Client: The target is a BamE domain-containing outer membrane protein assembly factor from Betaproteobacteria: MRPCTAAATLLATLLLLACSKLTPENYDKLRMGMSYAQVKAILGDPAGCSDLLTVKTCTWGDEKRYISVNFVADQVLLFNSSNLR

The starting nanobody, numbered sequentially, is: QLQLVETGGGLVKPGGSLRLSCVVSGFTVSDYAMAWVRQAPGKELEWVSTILQNGGRTYYEDSVRGRFTISTDNAKNTLYLQMSSLKPEDTAVYYCARFRLPPPFSGSPFDPWGQGTQVTVSS

Modelled complex:
Amino acid sequence: MRPCTAAATLLATLLLLACSKLTPENYDKLRMGMSYAQVKAILGDPAGCSDLLTVKTCTWGDEKRYISVNFVADQVLLFNSSNLR
Amino acid sequence: QLQLVETGGGLVKPGGSLRLSCVVSGFTVSDYAMAWVRQAPGKELEWVSTILQNGGRTYYEDSVRGRFTISTDNAKNTLYLQMSSLKPEDTAVYYCARFRLPPPFSGSPFDPWGQGTQVTVSS
Repeated sequence: MRPCTAAATLLATLLLLACSKLTPENYDKLRMGMSYAQVKAILGDPAGCSDLLTVKTCTWGDEKRYISVNFVADQVLLFNSSNLR
Repeated sequence: QLQLVETGGGLVKPGGSLRLSCVVSGFTVSDYAMAWVRQAPGKELEWVSTILQNGGRTYYEDSVRGRFTISTDNAKNTLYLQMSSLKPEDTAVYYCARFRLPPPFSGSPFDPWGQGTQVTVSS
């Protein structure tokens, strides 16, 4: 897990807002039918994507703490997460 | 133990219809998102259609939308693909497959797969 330590300054508050988009709250915003651009607006750039069997799967985070989303025809079909808390 | 067996393929003229069946054993078809995937000669596998669990929403690749219908019959534990207005470009081996929840980074989006059934659309 990437550390995001809190500090008592305005700058630290801004850094906390930018530190992680891998949250249960953002995961709960995902909906079937969203485009890749809409998901990217919520989660930022993915760590990686693969395209297998015409299904695009993108992952945010790492192998232990992640949101993983698959897309068919630029539409979210299924998504999964691990260790967001 | 998990088995998907496709039937219903064959030779059909352009404009014709076929219904593919995929008989499932080892799991309940309505508990999972299910898909049809096809492979034309010399081409990569291509997703065709998906039906979500519990007879939920259906999705179609653009070239088949309006011509193909995916459905399930829970009493027979069977997935169907009704194909109409068939075109020569629909010629392929058609597989049924079960979606898995997406793993991080890599991995097949489907497990398990059927053995496929050949559909040939030719005049």

Consultant: All the structures and binding effects we discuss are predictions, with no measurements behind them.

Client: Assume L101->P, P103->S and P109->L are introduced into the binder. Is binding predicted to drop?

Consultant: No, it's predicted to rise. All three lie in CDR3. L109 keeps proline's contacts with target L53 and V55 and also reaches target L52, plausibly covering this hydrophobic patch better. P101 loosens against target N80, but neighbouring P102 gains a backbone hydrogen bond to it. S103 trades a backbone hydrogen bond to target S68 for contact with Y66. No single change can claim the credit, and this mutant becomes the parent sequence.

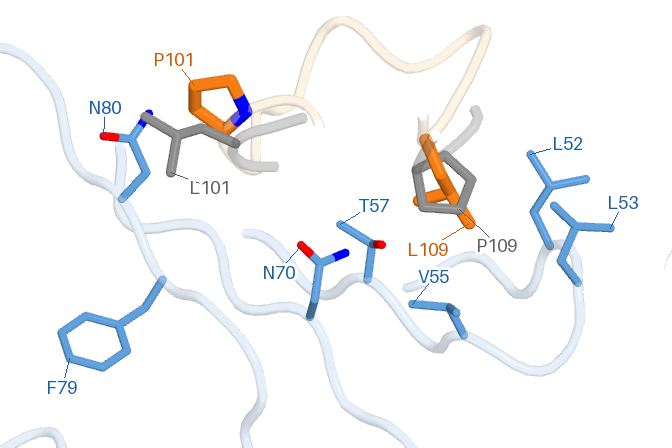
P109->L and L101->P, with old side chains gray, new ones orange, and target residues including L52, L53, V55 and N80 blue. Here and below, any dashes link polar atoms that lie close in one sampled model; the text counts only contacts that most of the models share.

Client: Should D31->N be considered a gain-of-binding mutant?

Consultant: No, its predicted effect is about neutral. Neither aspartate nor asparagine at this CDR1 position makes lasting contact with the target, so removing the charge probably matters little. The parent sequence stays.

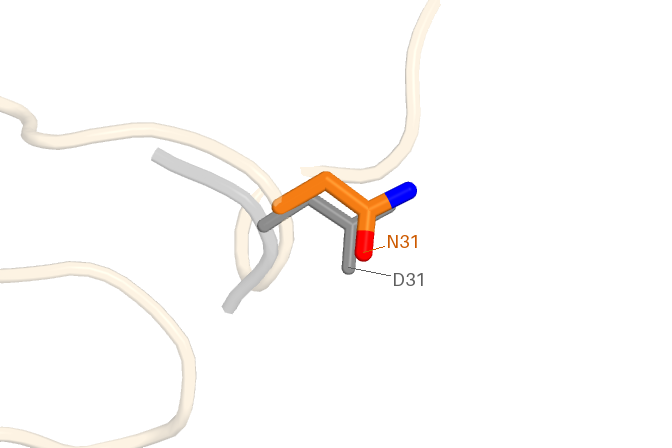
D31->N, with no target residue near enough to draw.

Client: Good or bad for binding: V29->I, L52->N and F105->G?

Consultant: Neither, by prediction, so they aren't kept. Binder position 29 stays off the interface. In CDR2, N52 retains leucine's contact with target M32 but loses L77, while glycine at CDR3 position 105 gives up target E63. Those contacts seem dispensable, though new ones, such as binder W47 against target L53, may compensate.

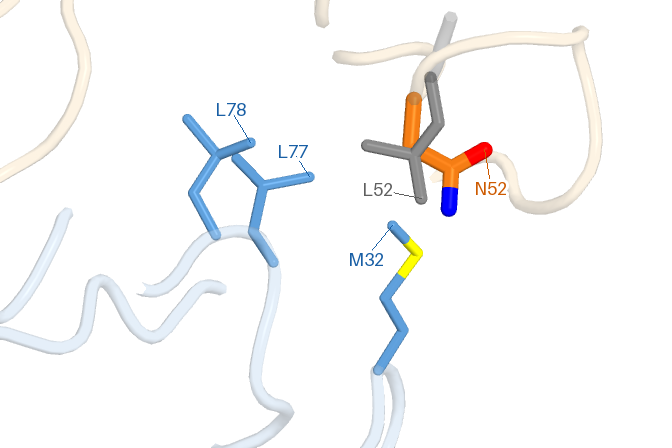
Binder L52->N beside target M32, L77 and L78.

Client: Pick the right word for binding with R57->I, F105->G and L109->P: stronger or weaker?

Consultant: Weaker in the model, so the parent sequence stands. Isoleucine cannot replace the hydrogen bond from R57, in CDR2, to the target's M32 backbone, and G105 again loses target E63. P109 still meets target L52, L53 and V55, but with a shorter, stiffer side chain. Since the previous mutant tolerates F105->G, the other two changes are likelier causes.

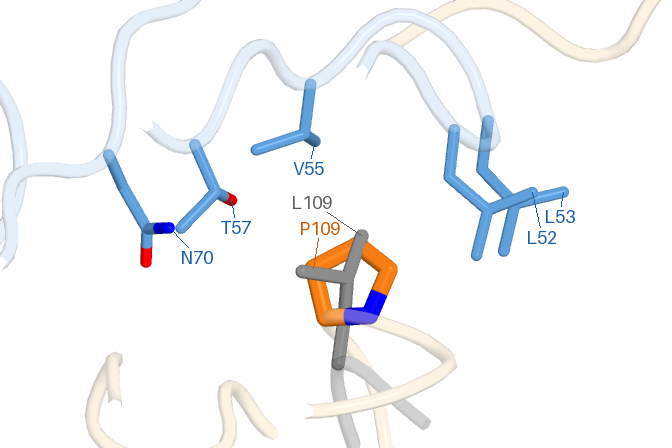
L109->P beside target L52, L53 and V55.

Client: Describe the change in predicted affinity from L52->Y, P102->T, P104->W and G107->L.

Consultant: Predicted affinity falls sharply, and the mutant is dropped. It has no reliable bound arrangement, so its contacts are unknown. In the parent sequence, P102 nestles against target S68, N70, L78, F79 and N80, and P104 against T59 and Y66. Replacing both prolines may loosen CDR3, while the added bulk may crowd the interface.

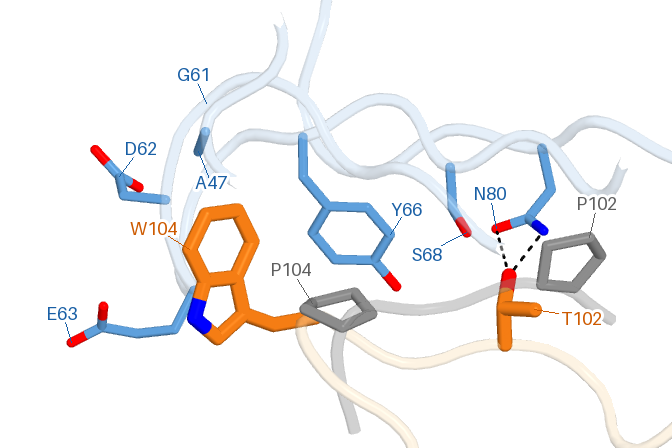
P104->W and P102->T near target E63, Y66, S68 and N80.

Client: Assume L52->P, R57->H and Y59->I are introduced. Is binding predicted to drop?

Consultant: No, it's predicted to stay about level. Within CDR2, P52 keeps contact with target M32 and L77. H57 loses the hydrogen bond to target M32 and only grazes Q75, while I59 rests on target V72 instead of L77. Nonpolar contacts may offset the lost bond. The parent sequence is unchanged.

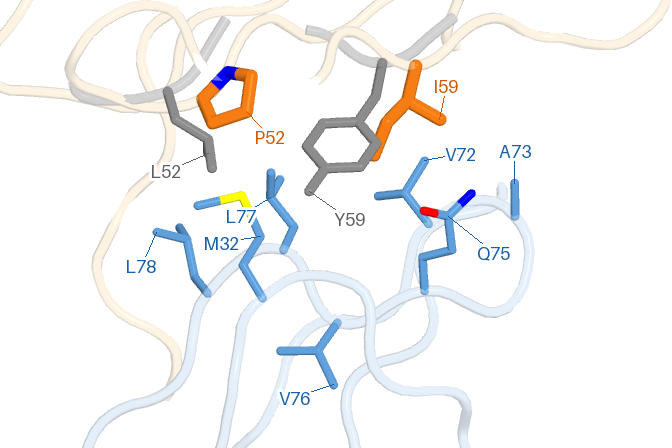
Binder Y59->I and L52->P near target M32, V72, Q75 and L77.

Client: Should A33->Y, L52->F, R100->D and S103->K count as a gain-of-binding mutant?

Consultant: No, it's predicted to lose a great deal of binding and is set aside. Its placement is uncertain. In the parent sequence, A33 in CDR1 touches target L78, and binder L52 touches target M32 and L77, so aromatic rings may not fit. The mutant also reverses a charge beside target L78 and adds one beside Y66, leaving the cause unresolved.

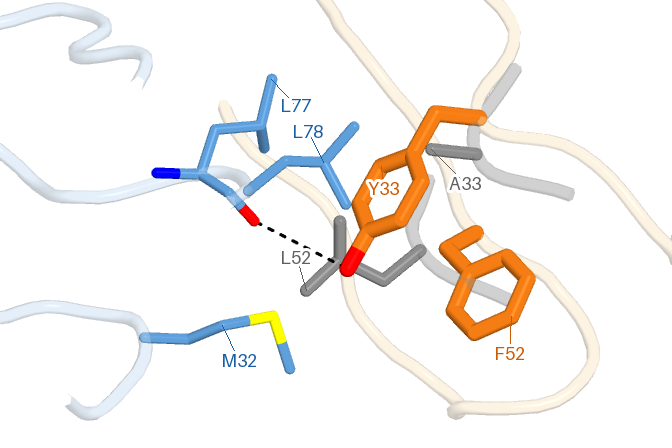
Binder A33->Y and L52->F beside target M32, L77 and L78.

Client: Good or bad for binding: R57->N, P102->G and F105->G?

Consultant: Very bad, the prediction says, so none is kept. No dependable complex emerges. Glycine removes the P102 ring that lies across the target's strands around N70 and F79, and a second glycine may leave CDR3 too flexible. The arginine that bonds to target M32 is gone too.

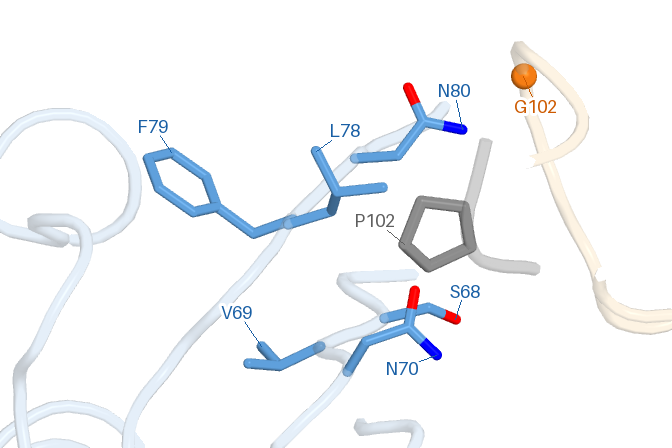
P102->G, overlaid on the parent sequence's pose, with target S68, N70, L78, F79 and N80.

Client: Stronger or weaker: L52->N, R57->T, R100->D and L109->P?

Consultant: Much weaker, as computed, and we keep the parent sequence. The mutant cannot be placed with confidence. It alters both the CDR2 residues at target M32 and the leucine on target L52, L53 and V55. Binder R100 only brushes target L78, yet R100->D recurs in a large predicted loss. It might disturb the loop, but it isn't isolated.

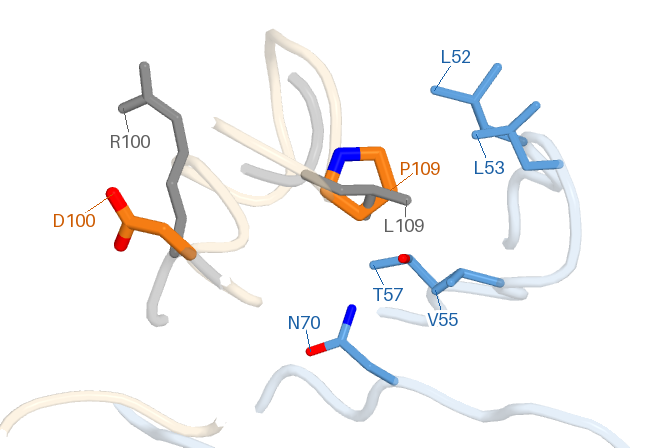
L109->P and R100->D, with target L52, L53, V55, T57 and N70.

Client: What happens to predicted affinity with P102->G, S103->P, F105->G and L109->P?

Consultant: It falls steeply, so these are discarded. There is no trustworthy structure to read contacts from. Prolines at 103 and 109 merely restore starting residues, and F105->G can be tolerated. That makes losing P102's broad contact with the target's strands my main suspect, though the changes may act together.

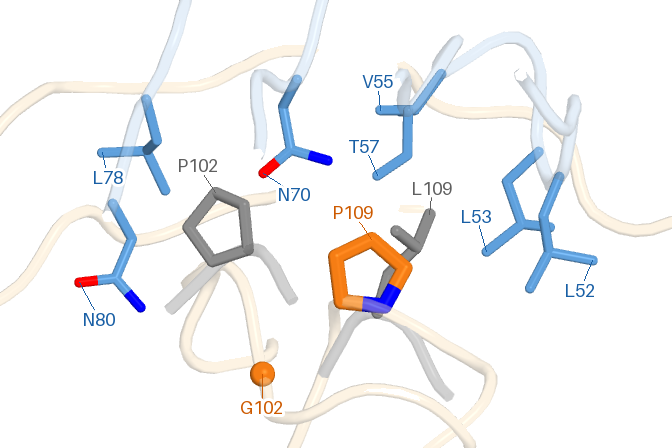
P102->G and L109->P, overlaid on the parent sequence's pose, with target L53, V55, L78 and N80.

Client: Assume R57->Y, F99->M and P104->G are introduced. Is binding predicted to drop?

Consultant: Yes, it's predicted to drop a long way, and the parent sequence stays. Y57 touches target M32 without arginine's hydrogen bond. In CDR3, M99 still meets target L77 and L78, and G104 swaps proline's packing for backbone hydrogen bonds to target T59 and S68. Meanwhile, binder S103 loses target Y66 and L109 loses target L53. The loop seems to shift, at a cost its new bonds may not repay.

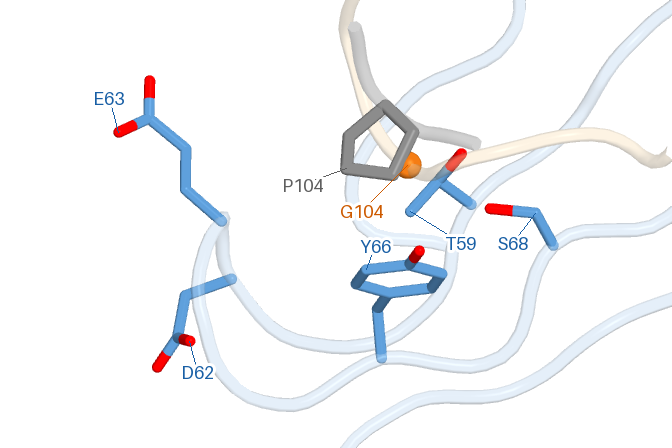
P104->G among target T59, E63, Y66 and S68.

Client: Is T50->Y, R57->S, Y59->E and G107->I a gain-of-binding combination?

Consultant: No, it loses predicted binding and isn't adopted. In CDR2, Y50 keeps threonine's contact with target L77, but E59 leaves L77 and only skims Q75. S57 touches target M32 without the hydrogen bond, and I107, like glycine, hardly reaches target L52. A carboxylate may suit the nonpolar surface around target L77 poorly.

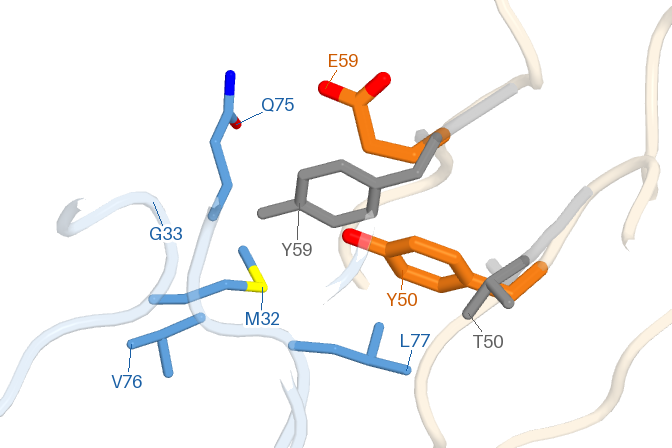
Y59->E and T50->Y near target M32, Q75 and L77.

Client: Good or bad for binding: R57->Y, G107->M and F110->Y?

Consultant: Bad, by a wide predicted margin, so the parent sequence holds. Y57 again replaces the hydrogen bond to target M32 with packing. In CDR3, M107 finds no stable partner, and Y110 rests on target L53 as phenylalanine does. These contacts don't explain so large a loss.

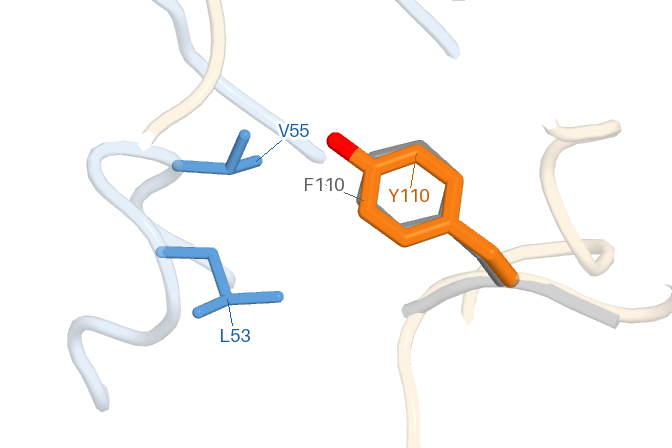
F110->Y beside target L53 and V55.

Client: Pick the word for P101->R, S103->P and F105->G: stronger or weaker?

Consultant: Far weaker by prediction, and it isn't carried forward. How it would sit is unclear. The replaced residues make modest contacts: P101 faintly with target N80, S103 with Y66, and F105 with E63. Moving a proline and adding a glycine may instead reshape the backbone around binder P102.

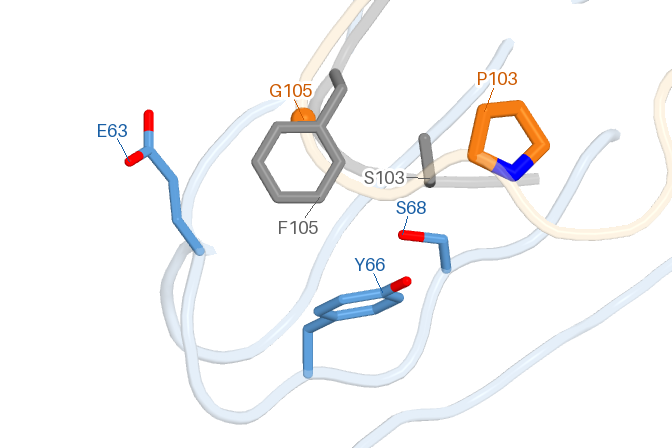
S103->P and F105->G, overlaid on the parent sequence's pose, with target E63, Y66 and S68.

Client: Describe the effect on predicted affinity of A33->F, T50->F, F99->Y and P104->L.

Consultant: Predicted affinity falls heavily, so these are left behind. No convincing bound structure appears. In the parent sequence, A33, T50 and F99 gather around target L77 and L78, while P104 lies on target T59 and Y66. Every replacement is larger, which suggests overcrowding.

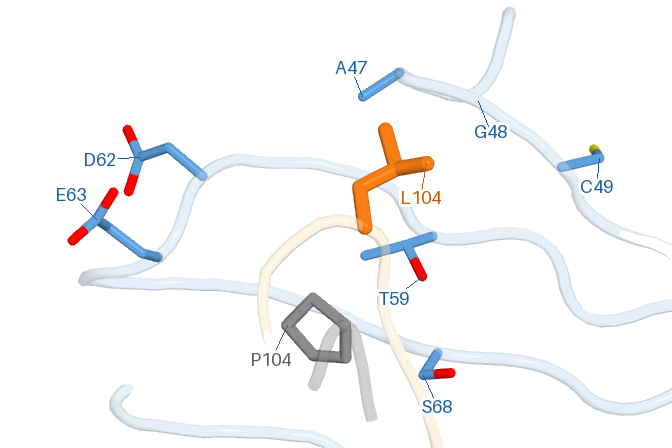
P104->L near target T59, D62, E63 and S68.

Client: Assume L52->S, N54->G, S108->A and F110->Y are introduced. Is binding predicted to drop?

Consultant: No, it's predicted to rise, and this becomes the parent sequence. Binder S52 keeps target M32 but releases L77. Binder positions 54 and 108 still lack steady contacts, and Y110 stays on target L53. Elsewhere, binder A33 picks up target L77 as Y59 leaves it, and R57 gains a hydrogen bond to target Q75. Smaller residues may let CDR2 settle differently, though no change is isolated.

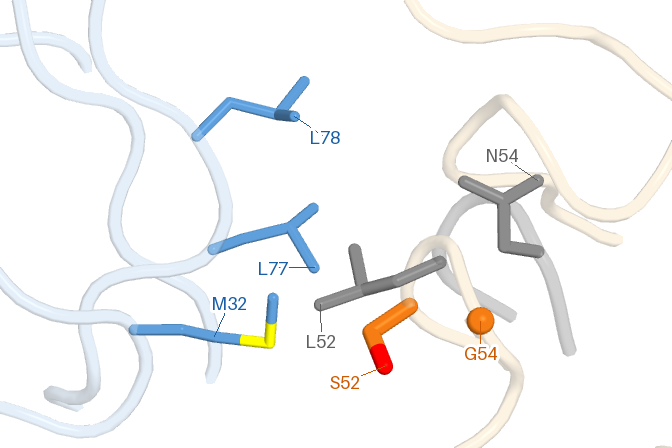
Binder L52->S and N54->G, with target M32, L77 and L78.

Client: Should Y110->L be considered a gain-of-binding mutant?

Consultant: Yes, it gains predicted binding and is kept. Tyrosine lies against target L53, whereas leucine only grazes it, so direct contact doesn't explain the gain. A smaller nonpolar side chain may simply fit more easily beside that leucine.

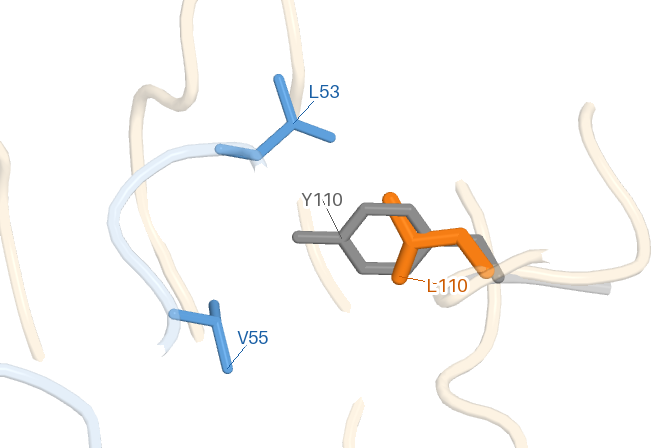
Y110->L beside target L53 and V55.

Client: Which design is best overall?

Consultant: That last mutant, predicted to bind far better than the start, with a confidently modelled interface. It carries L52->S, N54->G, L101->P, P103->S, S108->A, P109->L and F110->L: QLQLVETGGGLVKPGGSLRLSCVVSGFTVSDYAMAWVRQAPGKELEWVSTISQGGGRTYYEDSVRGRFTISTDNAKNTLYLQMSSLKPEDTAVYYCARFRPPSPFSGALLDPWGQGTQVTVSS

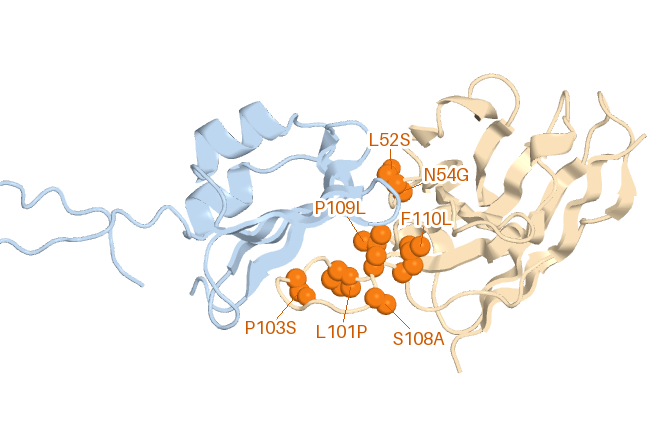
The final complex, with the target pale blue, the binder pale orange, and side chains that differ from the start as orange spheres.

Client: What does this target want from a binder?

Consultant: The predictions favor a closely fitted, mostly nonpolar face. In CDR3, that means proline at 102, lying across the target's strands with a backbone hydrogen bond to N80, and proline at 104 against target T59 and Y66. Leucine at 109 covers target L52, L53 and V55, with framework V37 and W47 also meeting L53. At 110, leucine is favored over tyrosine.

Around target L77 and L78, they favor compact A33 and T50 alongside aromatic F99. In CDR2, the best design places a small S52 against target M32, uses R57 to hydrogen bond to target Q75, and lays Y59 on target V72 and Q75.

They disfavor mutants that replace binder P102 or P104, put aromatic bulk at 33 or 50, or place acidic residues at 59 or 100. Those warnings all come from combined changes, so each is less certain for a single position.